The target is NADPH azoreductase from Porphyromonas.

Target sequence: MKILAFAGSNSSNSINLKLVHHVISLLPADEIELLDLNEFEMPIYSPEREQTGYPQAAQKFLDAVKRADGIVCSLAEHNGSYSTAFKNIFDWASRINRSVFASKPMLLLATSPGPGGGKGVLSAAKGSFPFFGGNIVETFSLPNFGETFNPETGIVPTELRSELERKVALFQEKVHIS

Starting binder: MRYGFSISEVYLIYLNRHKPEVVVILKSGKPIRIPESELGGMSVEEYYRELMRELREYREAEARRRR

In silico complex, binder last:
Amino acid sequence: MKILAFAGSNSSNSINLKLVHHVISLLPADEIELLDLNEFEMPIYSPEREQTGYPQAAQKFLDAVKRADGIVCSLAEHNGSYSTAFKNIFDWASRINRSVFASKPMLLLATSPGPGGGKGVLSAAKGSFPFFGGNIVETFSLPNFGETFNPETGIVPTELRSELERKVALFQEKVHIS
Amino acid sequence: MRYGFSISEVYLIYLNRHKPEVVVILKSGKPIRIPESELGGMSVEEYYRELMRELREYREAEARRRR
């Protein structure tokens, strides 16, 4: 199976990226493509800019989705919502093709340094992504990243580790079936 | 391997098609970035497939030894 993965942030030292690395390391993928959102910079979306054409990077994002059998994404939460970097890509991509995520099975993650675990951005995505071709199989929230994640051993609390492993298995099944 | 690591040290391998490069994350956490320009005409997709085949074979052999 071919997996597209990314952190929903342009931070080079993102805790969401570390969570993505851990999750994709658990998958028996034939190919893992990982996006760096810094390579997807484009003008902030406006209707006037759309009249003059679409950024190549928005099409490249859509092409990456089309190549994949499944999507693994950990969304950064900025002020209760998406990062600006992700939202701008999403806004532009949706103007080219409303089915941004092409009905590919998605495993959506979020994490935070504090107790919130990115639940606000996950809630926003669960309410919005289905209208844009989002097939969200499972979601997973990792609160208190500094205490709950160890780079050598992964998820520290047994209950959260078991939850993630079960959700990864369900995601694998959906990718295999589709 | 050309880049100073053994397959036993590998945690994760992924493609970045946009650079383009193959990225190897070692168990130490160290990233090794292998640009397509350094592959002597081989594409990142071809190199990735070869490296993943090696990693899979290594891990299957490891699983047999630990049973």

Nothing here has been measured at the bench: the structures and all effects on binding are a model's predictions.

The first mutant is L12Q, and in this variant recognition of the target is predicted to be far poorer. Binder L12, on the first strand, rests against H21 and I24 of a target helix, whereas glutamine reaches only I24. Binder Y14 picks up contacts with both, but salt bridges to target E39 and D30 disappear, as does a hydrogen bond to E39. This patch probably prefers a nonpolar side chain to an amide. The starting design remains the baseline.

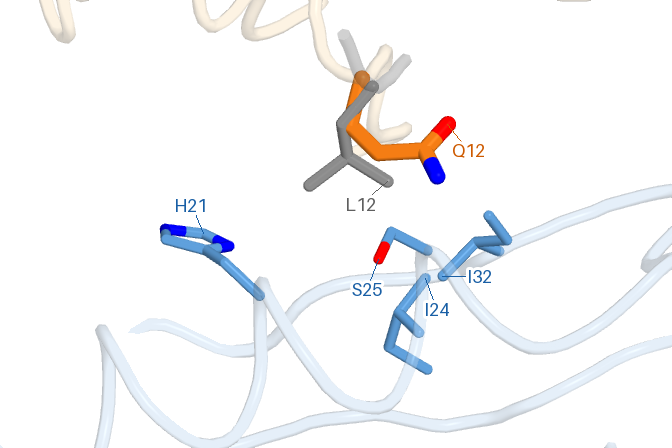
L12Q beside target H21, I24, S25 and I32, with the old side chain gray, the new one orange and target residues blue. Throughout, dashed lines are the polar contacts of just the one model drawn; the text goes by what most predictions agree on, which may be fewer bonds.

Carrying Y14I and R17Q, the binder is predicted to bind far worse than the baseline. Binder Y14 lies against target I32 and L34, and R17, in the following loop, forms salt bridges with target E31 and E33. The mutant cannot be placed reliably, so its contacts are unknown. Losing either the ring or the charge could be costly, and this pair doesn't separate them.

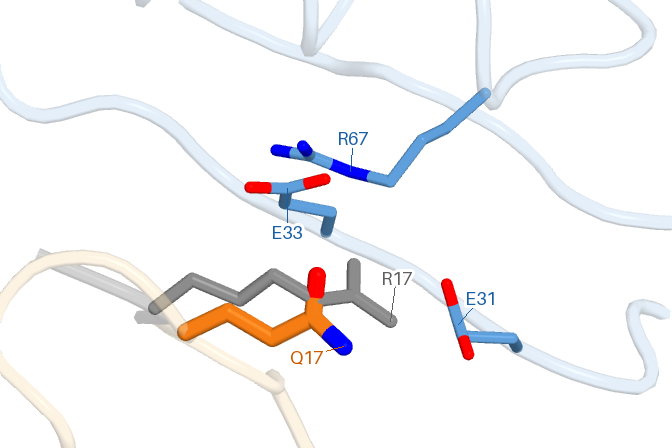
R17Q, laid onto the earlier design's pose, near target E31, E33 and R67.

Given H18V and E21L, the model expects improved binding. Binder H18 sits in a loop against target F40 and K60, while valine contacts target E39 and F40. Binder position 21, on the second strand, makes no lasting contact before or after. A compact hydrophobic residue may suit the phenylalanine, or leucine may help the binder's own fold. Both edits enter the baseline.

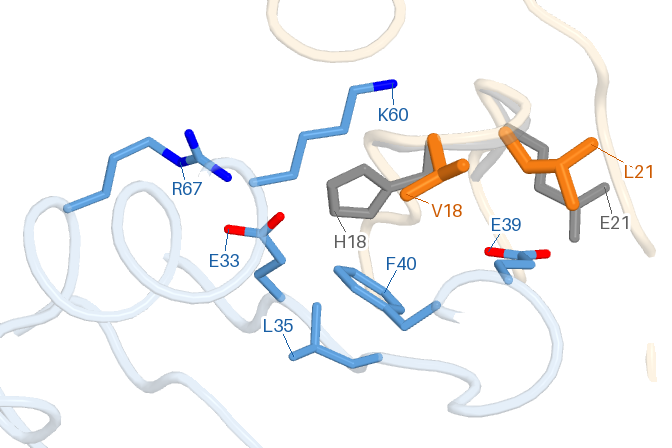
H18V and E21L, with target residues including E39, F40 and K60.

Following K19P and M52K, the target is expected to be bound less well than by the baseline. Binder K19 forms a salt bridge from its loop to target E39; proline still touches E39 but has no charge to offer. Binder N16 also loses its hydrogen bond to E39, and V18 shifts toward target K60. On the binder's helix, M52 only grazes target A29, while lysine hydrogen bonds to its backbone. That gain apparently doesn't cover the losses.

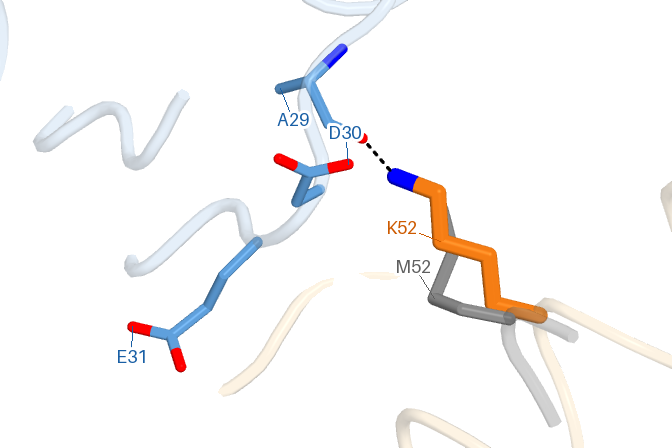
M52K beside target A29, D30 and E31.

In the mutant with K19P alone, predicted recognition is far poorer. The salt bridge to target E39 goes again, along with the contacts that binder N16 and V18 make there. N16 now hydrogen bonds to the backbone of target L34, and binder Y14 meets target H21. On this baseline, loosening the loop's hold on E39 seems to cost more than those contacts return.

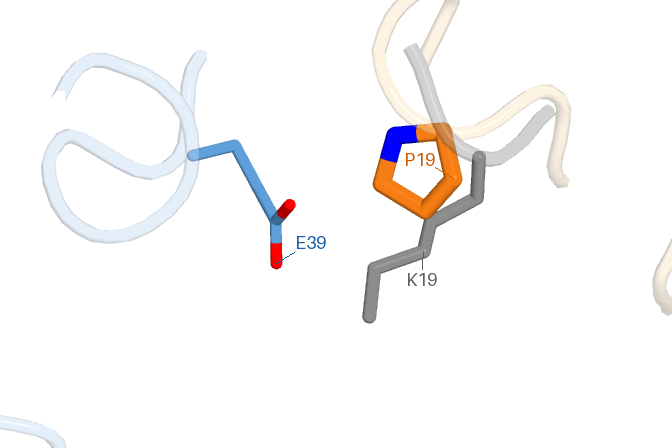
K19P next to target E39.

Carrying R2K, K19P and M52K, the binder is modelled as binding worse than the baseline. Binder position 2 has no persistent target contact with either residue. Proline brings the same losses around target E39, while K52 bonds to the backbone of target A29 and leans on D30. Both mutants combining K19P with M52K suffer less than K19P alone, which suggests partial compensation.

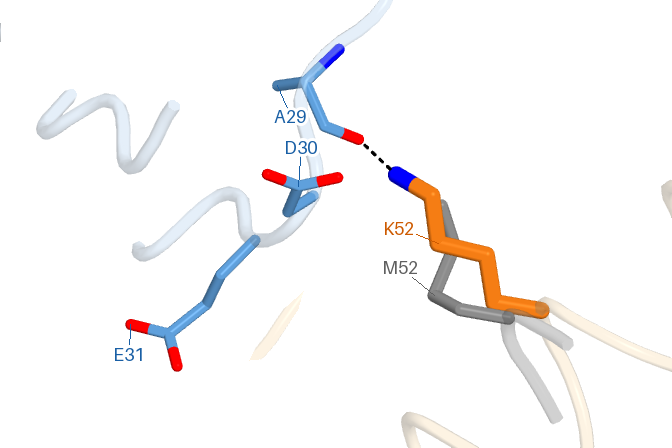
M52K in the triple mutant, with target A29, D30 and E31.

Given M52K by itself, the model expects diminished binding. This time the lysine merely brushes target A29 and D30, without the backbone hydrogen bond, and binder K19 loses its salt bridge to target E39. Placing a positive charge near an acidic loop doesn't guarantee a useful pairing.

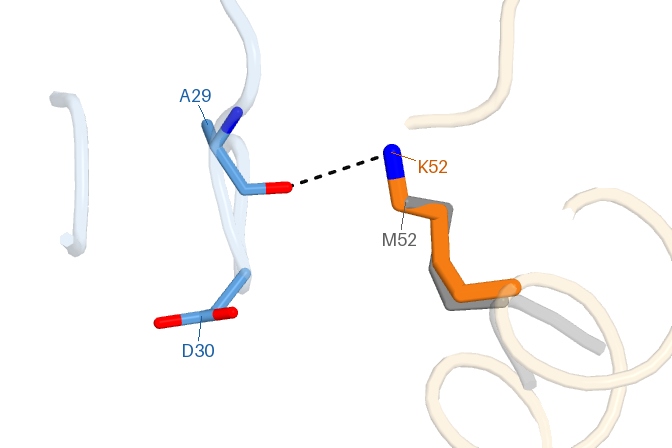
M52K alone, near target A29 and D30.

Following R2K alone, the target is predicted to be bound more weakly. The edit keeps the positive charge in a loop at the binder's N terminus, and neither side chain holds on to the target. The contacts don't explain this loss.

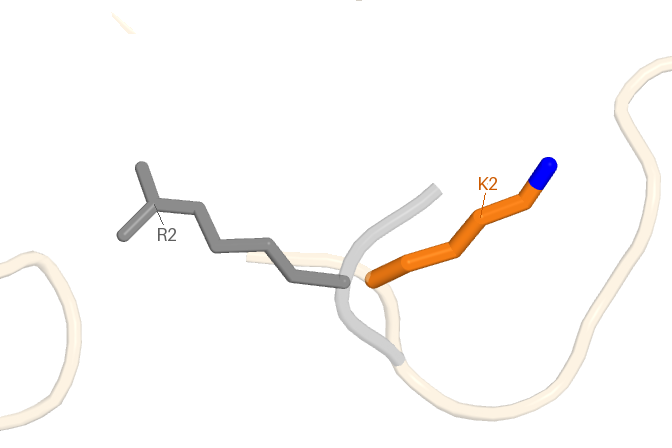
R2K, with no target residue close enough to draw.

In the S28N mutant, computed recognition is far poorer. Neither serine nor asparagine in this binder loop engages the target consistently. A change in loop shape is conceivable, but the interface offers no explanation. The baseline still carries only H18V and E21L.

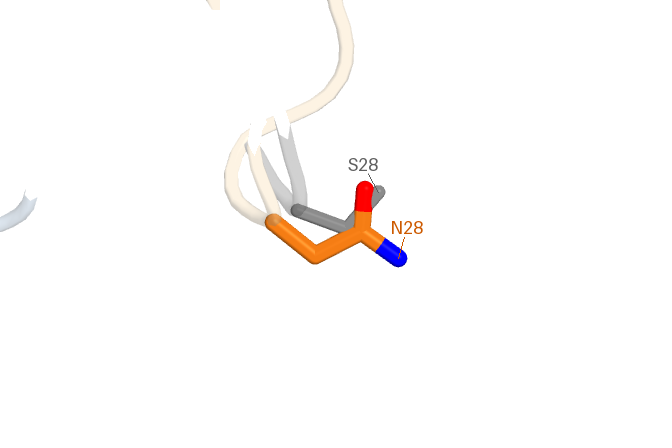
S28N, with no target residue within drawing distance.

Carrying K19P, V23E and M42E, the binder is predicted to bind better than the baseline. Proline gives up the usual interactions with target E39. Binder E23, on the second strand, just reaches target L34, where valine had no regular contact, and binder loop position 42 stays uninvolved. Meanwhile, binder L12 adds contact with target S25, and Y14 both touches and hydrogen bonds to target H21.

Since K19P alone does badly, one or both glutamates presumably make the difference, perhaps by changing how the first strand sits against the target helix. The Y14 hydrogen bond is no guarantee, since it also appears with L12Q. All three edits are carried forward.

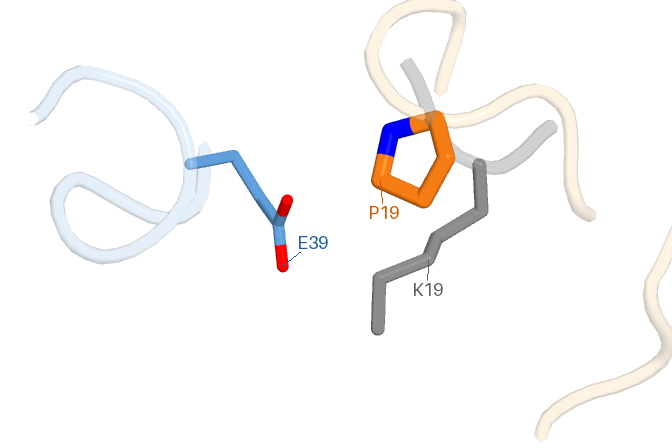
K19P in the triple mutant, beside target E39.

Given Y48F, the model expects greatly diminished binding. From the binder's helix, Y48 lies against target E31 and hydrogen bonds to the backbone of I32. Phenylalanine removes only the hydroxyl, yet the mutant has no dependable placement on the target. That points to the hydrogen bond as an anchor, right where binder L15 pairs its backbone with target I32 and L34.

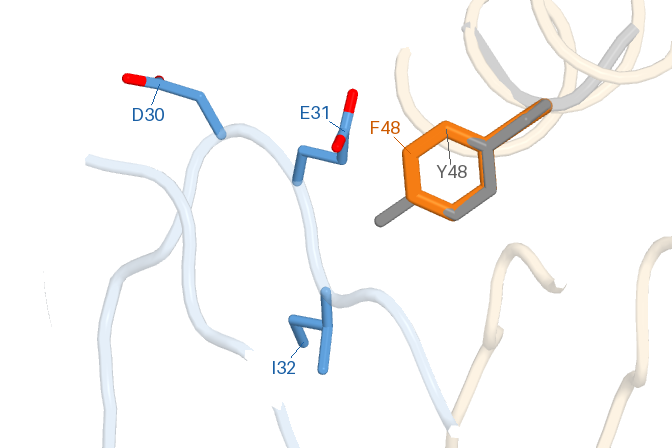
Y48F, superimposed on the earlier design's pose, with target D30, E31 and I32.

Following N16M, the target is expected to be bound better than by the baseline. Binder N16, on the first strand, has already lost its hydrogen bond to target E39 and now simply rests on L34. Methionine keeps that contact, and its flexible, nonpolar side chain is plausibly a better neighbor for leucine. A salt bridge also appears between binder R33 and target D36. N16M joins the baseline.

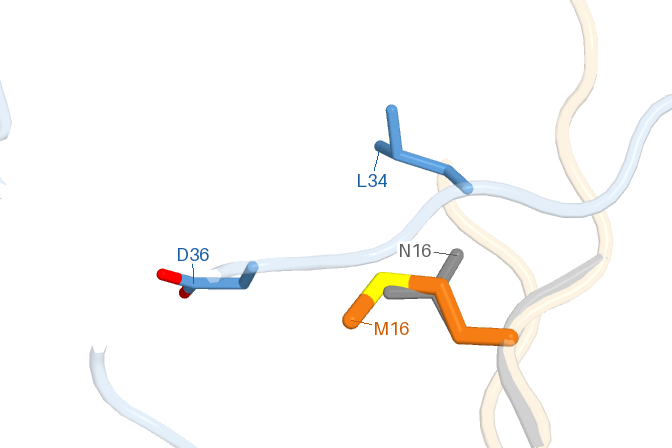
N16M beside target L34 and D36.

In the mutant with Y11I, L12V and R56S, predicted recognition is poorer. Binder Y11 touches and hydrogen bonds to target S25, which isoleucine hardly reaches. Valine at binder position 12 keeps target I24 and S25 but loses H21. On the binder's helix, serine fails to replace the hydrogen bonds from R56 to the backbone of target A29 and D30. Binder V18 also leaves target K60. Each shorter side chain gives something up, so none can take the blame alone.

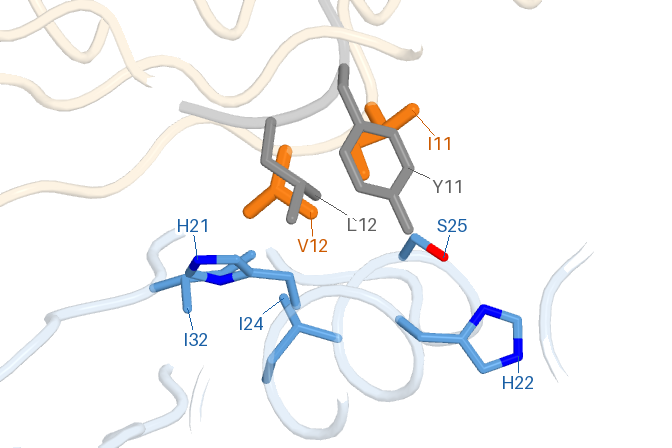
L12V and Y11I, with target residues including H21, I24 and S25.

Carrying Y14I alone, the binder is computed to bind worse than the baseline. Binder Y14 now spans target H21, I24, I32 and L34 and hydrogen bonds to H21. Isoleucine retains only I24 and L34. Hydrophobicity alone seems insufficient here, since tyrosine also supplies a broad ring between the target's helix and strand, and a polar tip.

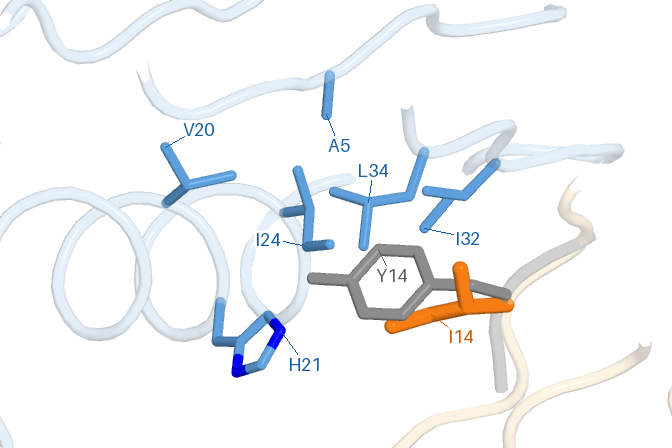
Y14I among target A5, V20, H21, I24, I32 and L34.

Given L12M, I13N and Y14M, the model expects much weaker binding. Binder L12 and Y14 supply much of the contact with the target helix, while I13 only skims target I32. No trustworthy bound arrangement emerges for the mutant. Flexible methionines may fit less snugly, and asparagine favors a strand less than isoleucine does, but their effects can't be separated.

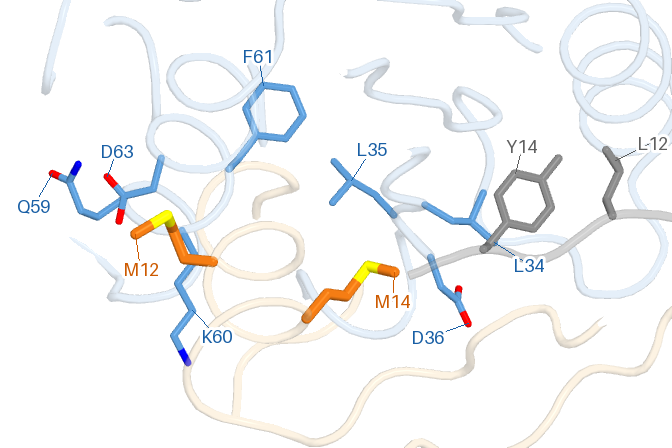
Y14M and L12M, laid onto the earlier design's pose, with target residues including L34, D36, K60 and F61.

Following L12V, Y14R and R33E, the target is predicted to be bound far less well. The pose is again too uncertain to yield new contacts. Judging from the old ones, valine shortens the reach toward target H21, arginine brings a charge to target I24, I32 and L34, and glutamate on the binder's third strand turns the salt bridge with target D36 into possible repulsion. Any of these could contribute.

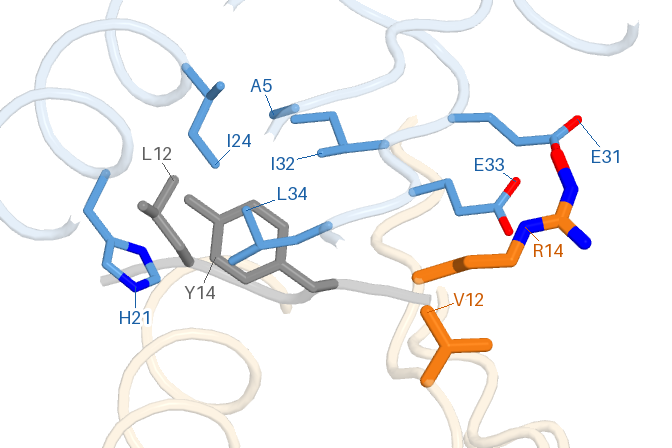
Y14R and L12V, with target residues including H21, I24, I32 and L34.

In the Y11F mutant, predicted recognition is essentially intact. Phenylalanine loses the hydrogen bond to target S25, but its ring stays against that residue and also meets target H21. Unlike the hydroxyl of binder Y48, this one looks dispensable, perhaps because the added contact compensates. With no clear gain, the baseline keeps Y11.

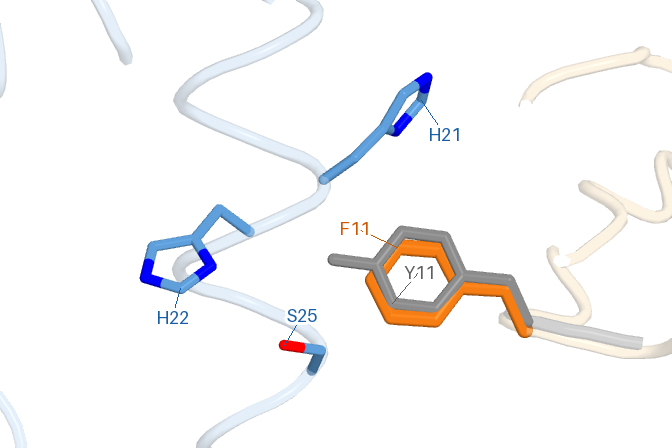
Y11F beside target H21, H22 and S25.

The best design carries N16M, H18V, K19P, E21L, V23E and M42E. It is predicted to bind far better than the starting binder, and its interface is modelled with confidence.

Final binder: MRYGFSISEVYLIYLMRVPPLVEVILKSGKPIRIPESELGGESVEEYYRELMRELREYREAEARRRR

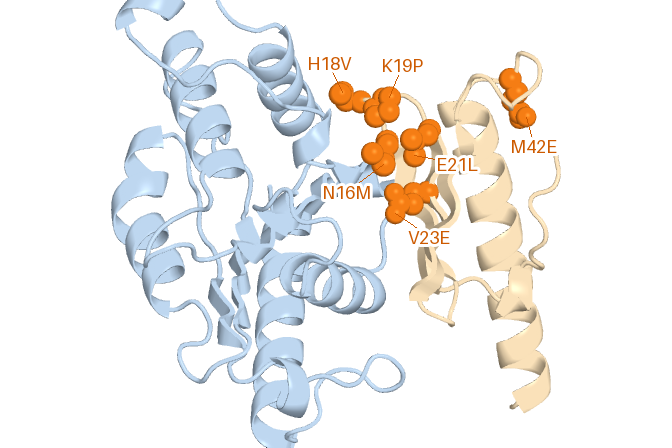
The final complex, with the target pale blue, the binder pale orange and side chains that differ from the start as orange spheres.

For this target, the predictions favor a binder strand that pairs through the L15 backbone with target I32 and L34, while its side chains cover the neighboring helix. On the binder, that means tyrosine at 14, leucine at 12 and probably an aromatic ring at 11, where tyrosine and phenylalanine do about equally well. Methionine is preferred to asparagine at 16, against target L34, and binder Y48 should keep its hydroxyl for the backbone of target I32.

Around that core, the favored design pairs binder R17 with target E31 and E33, binder R33 with target D36, and binder R56 with the backbone of target A29 and D30, though none of these arginines is tested alone. Binder V18 and P19 cover target F40, K60 and E39, but the proline comes out ahead only alongside V23E and M42E. The predictions argue against shrinking the side chains at binder positions 12 and 14 or making them strongly polar, and against lysine at 52. They also advise caution with mild edits away from the interface, since both R2K and S28N lower the expected binding.